Mutations in a minibinder against P2 phage tail completion protein R

The binder covers the edge and one face of a β-sheet in P2 phage tail completion protein R (GpR), a surface where small and aliphatic side chains lie among acidic ones. The first strand of the 77-residue minibinder pairs with the edge of the sheet, while its first helix and the following loop lie across the face. All structures and binding outcomes described here are computed predictions, not measurements.

Target sequence: MSKLQQLTTFLKANLPDGVCNVEFSSVTDSIQFIPAQRDLGNDQYRMHIKQYDATIAWGRFPYRQVNPDYIGILIDAWLNENDDIDDIQLDLERPSMDVDLNESHQAVVIVTLQLAENVNMREDENGIIPMDGKRWTLCDPDVWIAQEADITGVHA

Starting binder sequence: GNLLMRKMKNGGVELEAIVDEATGRVTIYRVGEPEPVKVSQIDPEDVAALLRLTKIIYAKFPEKPLLKRLIDYLEAQ

Predicted starting complex, target first:
């Protein structure tokens, strides 16, 4: 699950009921690969960091019932708890929000930010990635976390 | 890079639209299904919502040409 999918899931879970049920969307664009090779041990290797532009949009946000300031706070709360790139300094665009009030009780709300994700691989003789005289496959973060269940507090 | 647009329904992801930057090809998937779907196989109300959301975002960010390609694809269907 991408960070954008995790963030939109978090927003749905923490905003009042119904806010994310109607005209709610997200967009991933402008994917870049940042060199970040690192031996992670346990036959795992980070090839690069995937950085991308993210947009989150509500077509009919009920601003008179729910304060849109909660969106910004929830996004920052999630970002604070999900910073898993600790060895490379990235200059990611901070969240920004645009609110367009077009009729009573509803708004168009658009949030933009940049997100970045580790892209890890593991040794696998049947993997399609040839590197360093070995074969590799992409790690699924959920599968990796389950195999390394003693890693602090992170479960899919 | 590719553009990936997700349309939600009942707060969960329902549709994923992918626009390939190199080819301009648009592919749409239902969540949890491996095969792409044709627009004719999608509920017209869900297509209309996807189109409206894409237009709303594109109006704010007209410098993102892959959004325009998704709009053009959906309107041509």
């Amino acid at each position: 699950m991408s960070k954008l999918q995790q963030l939109t899931t978090f927003l749905k879970a923490n905003l009042p009921d119904g806010v994310c049920n109607v005209e709610f969307s997200s967009v991933t664009d402008s994917i870049q690969f940042i060199p970040a090779q690192r031996d992670l041990g346990n036959d795992q290797y980070r090839m690069h960091i995937k950085q991308y532009d993210a947009t989150i949009a509500w077509g009919r946000f009920p601003y008179r019932q729910v304060n849109p300031d909660y969106i910004g706070i929830l996004i920052d709360a999630w970002l604070n708890e999900n910073d898993d790139i600790d060895d490379i300094q990235l200059d990611l665009e901070r969240p920004s929000m645009d609110v367009d009030l077009n009729e009573s009780h509803q708004a168009v709300v658009i949030v933009t930010l940049q997100l970045a994700e580790n892209v890890n691989m593991r040794e696998d003789e049947n993997g399609i990635i040839p590197m360093d005289g070995k074969r590799w496959t992409l790690c699924d973060p959920d599968v990796w976390i389950a195999q390394e269940a003693d890693i602090t507090g992170v479960h899919a | 890079g590719n553009l990936l647009m997700r349309k939600m329904k009942n707060g969960g992801v329902e549709l994923e639209a992918i626009v390939d930057e190199a080819t301009g090809r648009v592919t749409i998937y239902r969540v949890g299904e491996p095969e792409p779907v044709k627009v004719s196989q999608i509920d017209p109300e869900d297509v209309a919502a996807l189109l409206r959301l894409t237009k709303i975002i594109y109006a704010k960010f007209p410098e993102k040409p892959l959004l325009k390609r998704l709009i053009d694809y959906l309107e041509a269907q």

Each step makes one or two mutations in the best design so far and is compared with that design. Mutated positions always belong to the binder.

Step 1. The mutations are N to L at position 10 and G to I at position 11, where the first strand runs into a loop. Both old residues graze target K12, and N10 also grazes target N21. Predicted binding is weaker. The binder shifts: L10 meets target V27, while I11 rests on target Q5 and pairs its backbone with target S26. Binder L4 loses its hydrogen bond to target T28 and binder M5 pairs with target I31, suggesting that the two hydrophobic residues pull the strand into a different register.

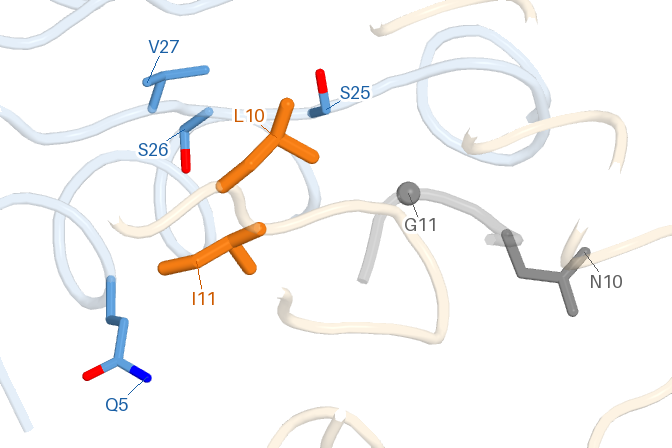
N to L at position 10 and G to I at position 11, with the old binder laid onto the new pose, old side chains in gray, new ones in orange, and target Q5, S25, S26 and V27 in blue. Throughout, dashed lines are the polar contacts of just the one model drawn; the text goes by what most predictions agree on, which may be fewer bonds.

Step 2. In the helix, R to E at position 52 replaces an arginine that forms a salt bridge with target E23 and lies near target R60. Predicted affinity falls. E52 sits close to the same E23, so an attraction has probably become a repulsion.

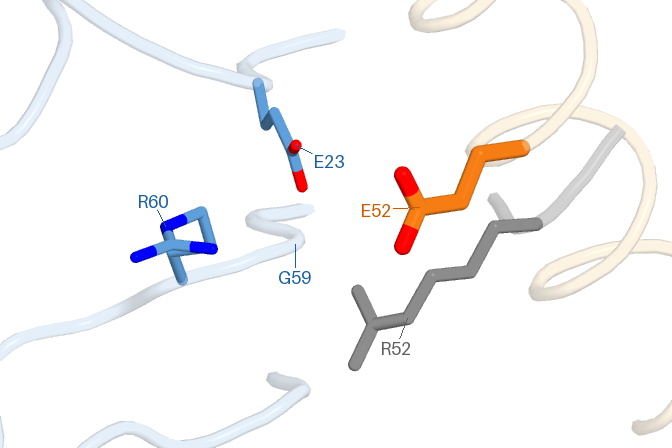
R to E at position 52, with target E23, G59 and R60.

Step 3. L to F at position 53 alters a helix residue that rests against target E23 and S25. The result is a predicted loss. The variant has no reliable placement on the target, possibly because the ring is too bulky for the space between helix and sheet.

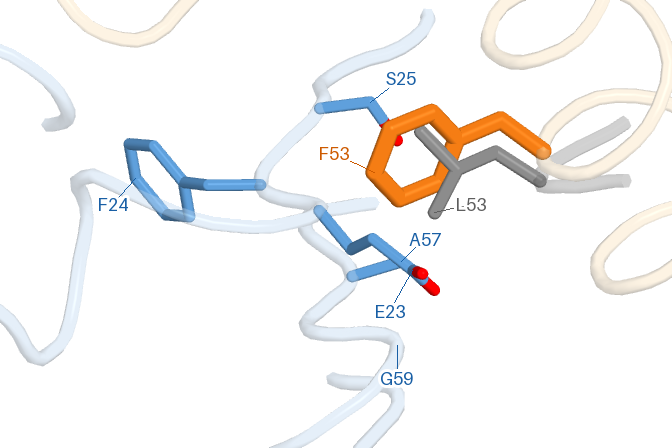
L to F at position 53, near target E23, S25 and A57.

Step 4. M to G at position 5 is combined with L to R at position 53. M5, in the strand, lies on target V27, and L53 on target E23 and S25. Predicted binding is much weaker, and the bound arrangement is uncertain. Either the missing methionine side chain or a long, charged residue under the helix could be responsible.

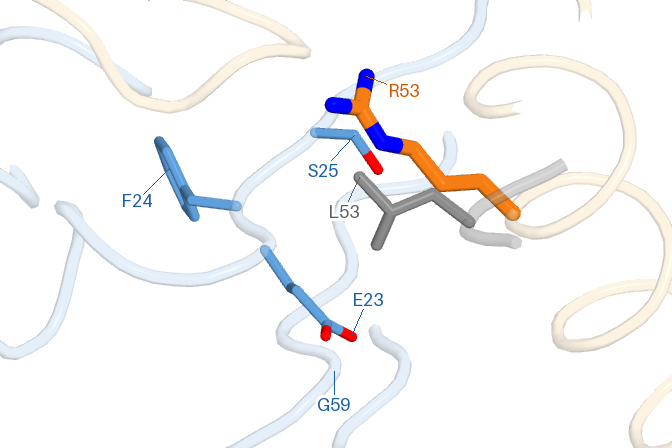
L to R at position 53, with target E23, F24 and S25.

Step 5. The mutation is R to V at position 52, again at the salt-bridge partner of target E23. Predicted affinity falls sharply, leaving no well-defined complex. Loss of the salt bridge fits both this result and step 2. Valine may fare worse than glutamate because its β-branched side chain is also poorly suited to a helix.

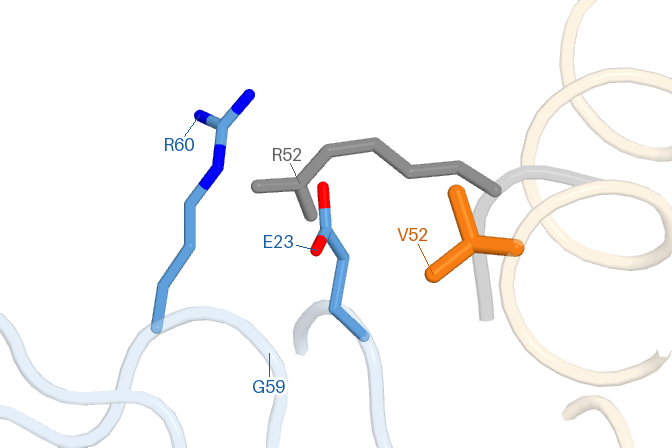
R to V at position 52, laid onto the earlier design's pose beside target E23, G59 and R60.

Step 6. G to L at position 12 accompanies L to I at position 53. The loop glycine only brushes target K12, while L53 contacts target E23 and S25. Predicted binding is about the same, and the pair is not kept. L12 finds no lasting partner, I53 lies against target S25 and A57, and binder I57 loses contact with target T55. Position 53 appears to accept an aliphatic side chain of the same size.

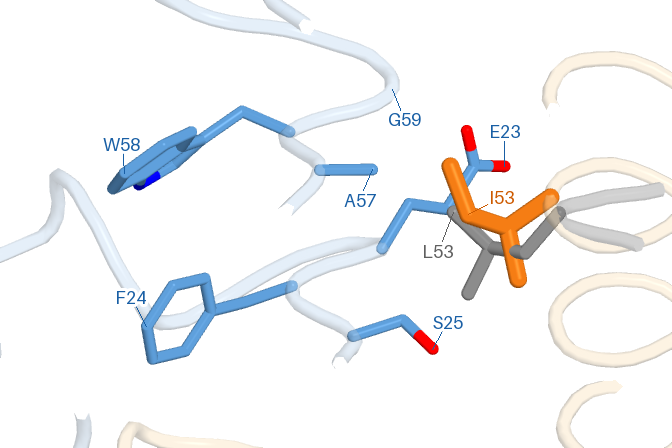
L to I at position 53, with target E23, S25 and A57.

Step 7. L to V at position 4 changes a strand residue whose backbone is hydrogen-bonded to that of target T28. Predicted affinity holds steady, and leucine stays. V4 makes the same bond, as expected for a main-chain contact and a residue that readily forms strands.

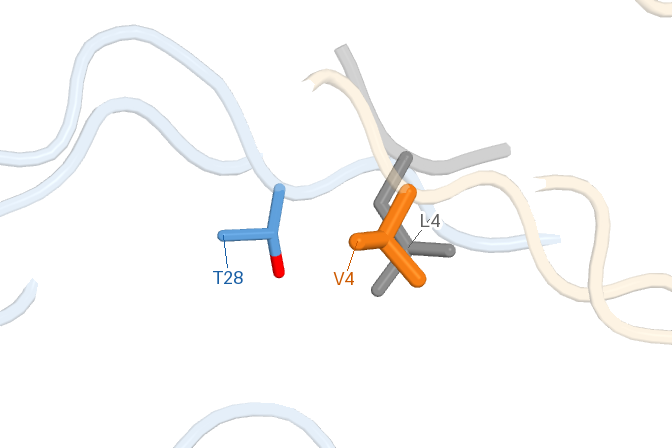
L to V at position 4, opposite target T28.

Step 8. L to Y at position 53 places a tyrosine where leucine meets target E23 and S25. A large predicted loss follows, and the binder cannot be placed with any certainty. Together with step 3, this suggests that aromatic rings do not fit here, and the hydroxyl may add a cost of burial.

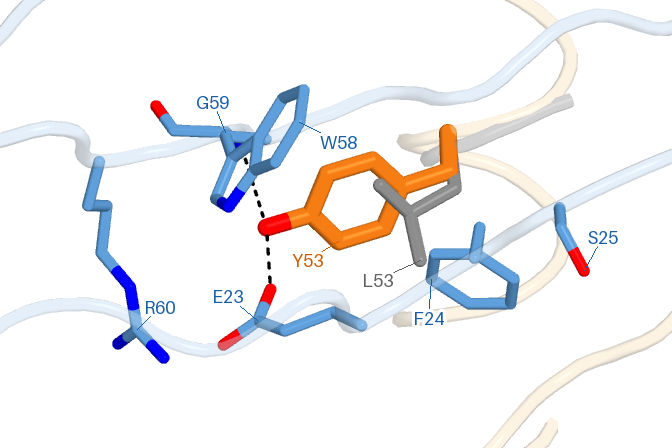
L to Y at position 53, near target E23, S25, W58 and R60.

Step 9. The mutation is N in the strand, L to N at position 4, where leucine pairs with target T28 through its backbone. Predicted binding weakens, and the new contacts cannot be established. Asparagine favors strands less than leucine or valine does, which may loosen the pairing.

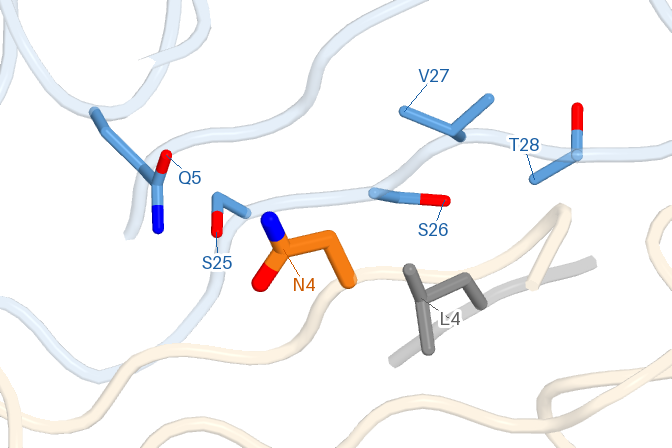
L to N at position 4, with target S26, V27 and T28.

Step 10. G to R at position 12 is made with I to K at position 56. G12 lightly touches target K12, and I56, in the helix, sits on target V108. Predicted affinity drops, with no dependable model of the complex. Lysine may suit the hydrophobic contact poorly, or arginine may be repelled by target K12; the two effects are not separated.

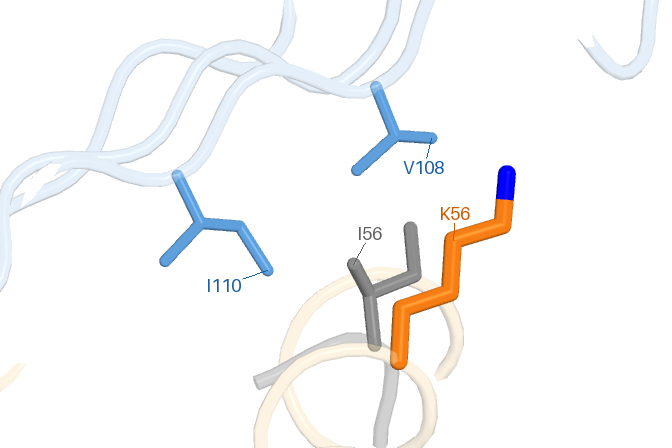
I to K at position 56, with target V108 and I110.

Step 11. Two strand residues change, R to Q at position 6 and N to E at position 10. R6 leans on target Q5 and pairs its backbone with target S26, while N10 grazes target K12 and N21. Predicted binding is far weaker, and the binder's position is unresolved. Both mutations make the binder more negative, a plausible handicap against an acidic target, but neither can be blamed alone.

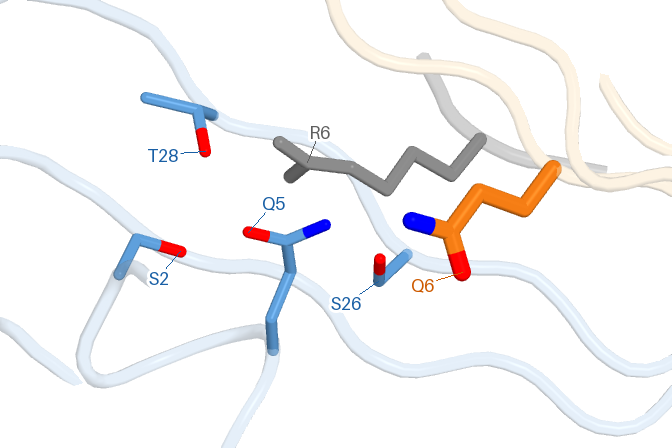
R to Q at position 6, laid onto the earlier design's pose near target Q5, S26 and T28.

Step 12. K to G at position 9 removes a side chain near the end of the strand that has only marginal contact with target N21. Predicted affinity rises, and this variant replaces the starting binder as the best design so far. G9 brushes target K12, C20 and N21, and binder K64 now also packs against its salt-bridge partner, target D29. These small changes do not clearly explain the gain, though glycine may let the strand end settle more easily.

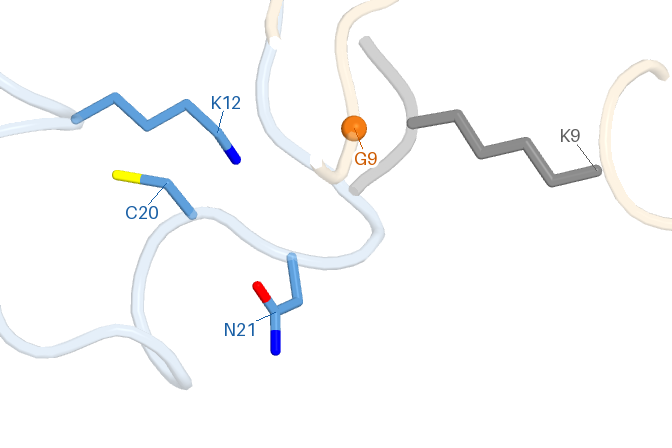
K to G at position 9, with target K12, C20 and N21.

Step 13. A to I at position 49 enlarges a helix residue that just reaches target V22. Predicted binding is essentially unchanged, so alanine remains. I49 rests on target E23, and binder R52 is no longer close to the like charge of target R60. There seems to be room for a larger side chain, but little benefit in filling it.

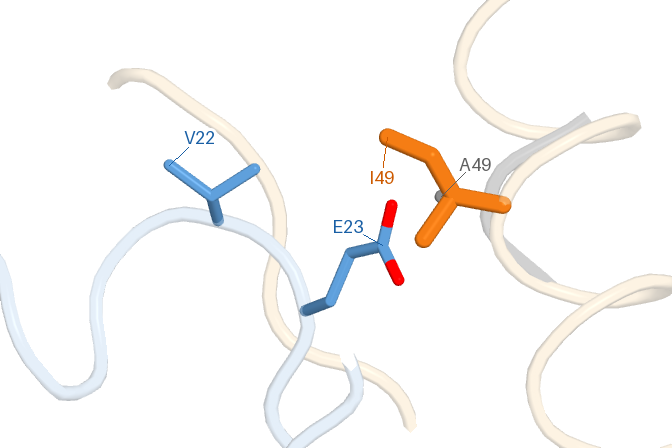
A to I at position 49, beside target V22 and E23.

Step 14. In the loop after the helix, F to L at position 61 replaces a ring that lies on target T112. The predicted gain is large, and the mutation is carried forward. L61 contacts both T55 and T112 of the target. The smaller, more flexible side chain probably fits against these threonines better than a rigid ring while remaining hydrophobic.

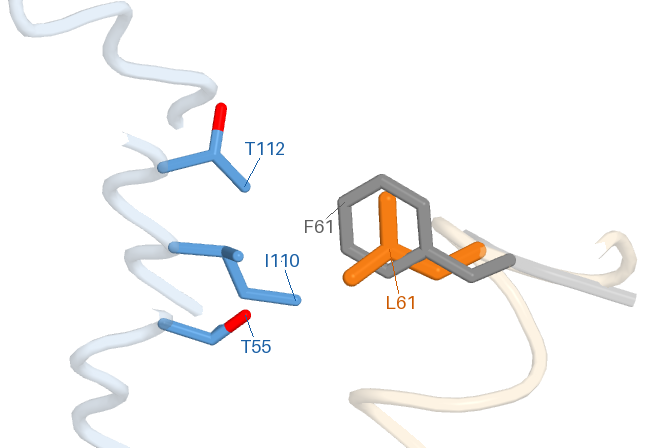
F to L at position 61, with target T55, I110 and T112.

Step 15. L to Q at position 4 is paired with K to F at position 7. L4 makes the backbone bond to target T28, and K7, also in the strand, skims target F24 and S25. Predicted binding is stronger, and both mutations are kept. Q4 retains the bond, and F7 lies against target E23. Binder M8 gains a backbone hydrogen bond to that glutamate but stops packing against target T8, S25 and S26. Binder A49 now meets target E23 too, and binder L53 meets target A57. The changes around E23 point toward F7 as the cause, although no variant isolates it.

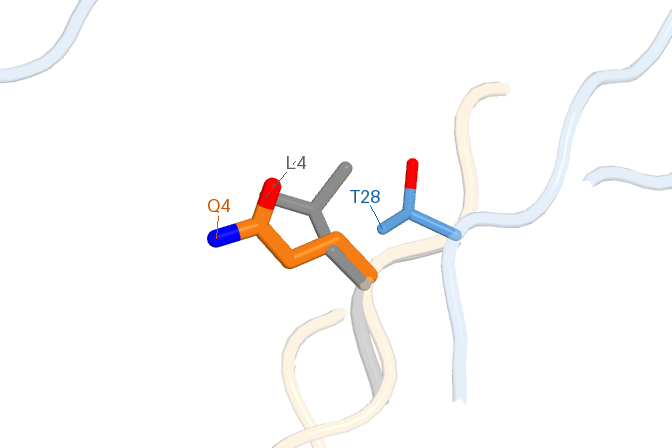
L to Q at position 4, opposite target T28.

Step 16. L to I at position 3 changes the branching of a strand residue that now spans target V27 and D29. The outcome is a predicted loss. I3 keeps only the D29 contact, binder K64 stops packing against target D53, and binder R52 is again near target R60. Leucine's shape appears better able to reach target V27.

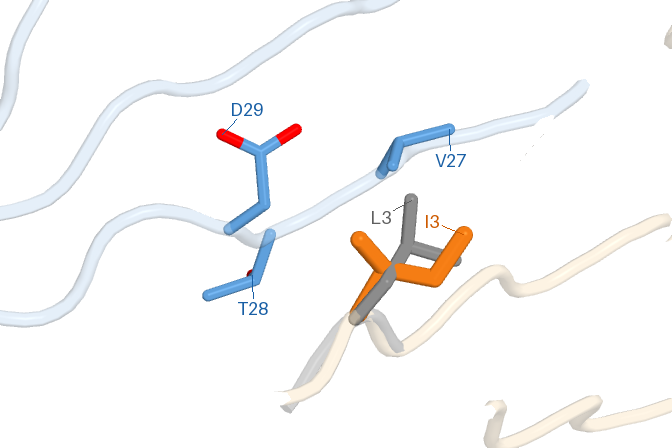
L to I at position 3, with target V27, T28 and D29.

Step 17. R to Q at position 6 is made with E to Q at position 33. R6 forms backbone hydrogen bonds with target S25 and S26, and E33, in a loop, grazes target V154. Predicted affinity falls. Q6 keeps both bonds and Q33 has no persistent contact, so the contacts offer little explanation. The loss here and in step 11 suggests a role for the arginine side chain, but it is never changed alone.

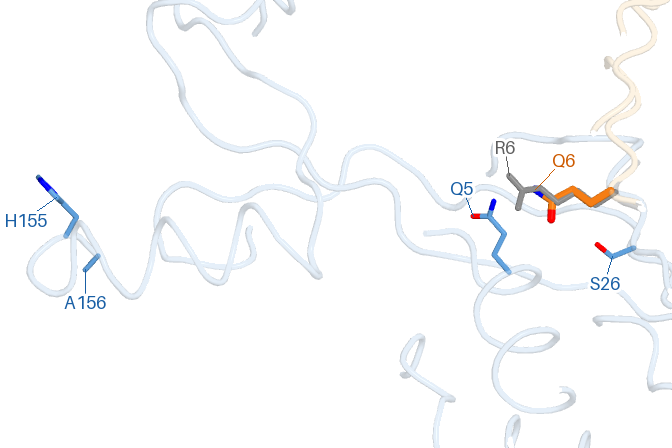
R to Q at position 6, with target Q5, S26, H155 and A156.

Step 18. L to I at position 53 is made on its own, with leucine now resting on target A57. Predicted binding stays level, and leucine is retained. I53 keeps that contact, and binder I57 gains one with target T55. As in step 6, the two isomers seem to fill the space about equally well.

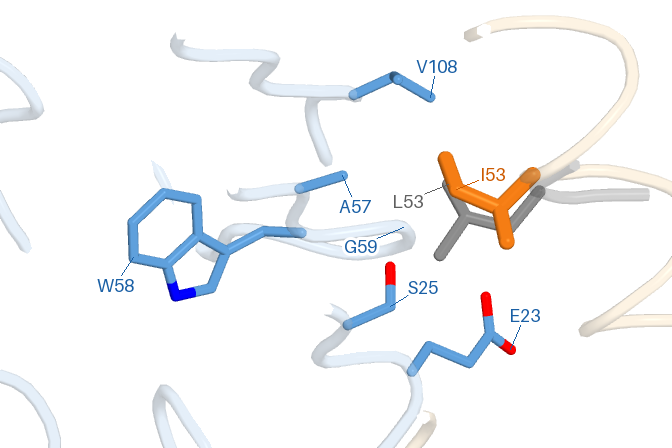
L to I at position 53, near target S25, A57 and V108.

The best design overall is that of step 15, which has a confidently modelled interface and much stronger predicted binding than the starting binder. It carries L to Q at position 4, K to F at position 7, K to G at position 9 and F to L at position 61.

Final binder sequence: GNLQMRFMGNGGVELEAIVDEATGRVTIYRVGEPEPVKVSQIDPEDVAALLRLTKIIYAKLPEKPLLKRLIDYLEAQ

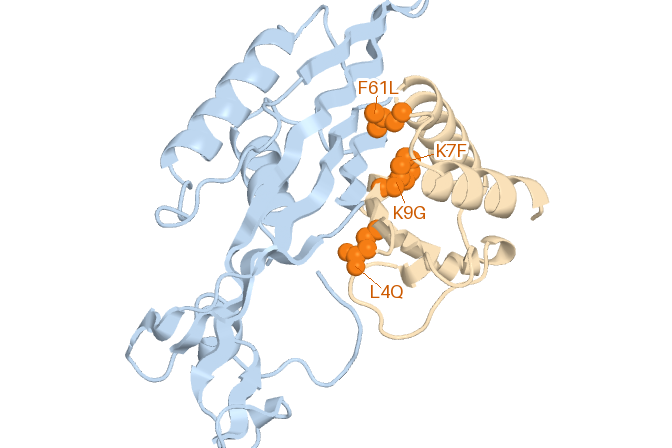
The final complex, with the target in pale blue, the binder in pale orange and side chains that differ from the start as orange spheres.

Along the edge of the sheet, the predictions favor a binder strand whose backbone at positions 4, 6 and 8 pairs with target T28, S26, F24 and E23. Binder L3 and M5 cover target V27, with leucine preferred to isoleucine at position 3. Position 4 accepts leucine or valine, and glutamine there is favored together with phenylalanine at position 7. Glycine is preferred to lysine at position 9, and arginine is the safer choice at position 6.

Across the face of the sheet, the predictions favor aliphatic side chains bordered by positive charges. These are leucine or isoleucine at position 53 over target A57, isoleucines at positions 56 and 57 over target V108 and I110, and especially leucine in place of phenylalanine at position 61 over target T112. Binder R52 forms a salt bridge with target E23. Binder K60 does so with target D98 and D100, and binder K64 with target D29 and D53, although neither lysine is varied.

The predictions argue against aromatic rings at position 53, glutamate or valine at position 52 and asparagine at position 4. On the less direct evidence of paired mutations, they also disfavor positive charges at positions 53 and 56, glycine at position 5, and hydrophobic residues at positions 10 and 11 that may draw the strand out of register.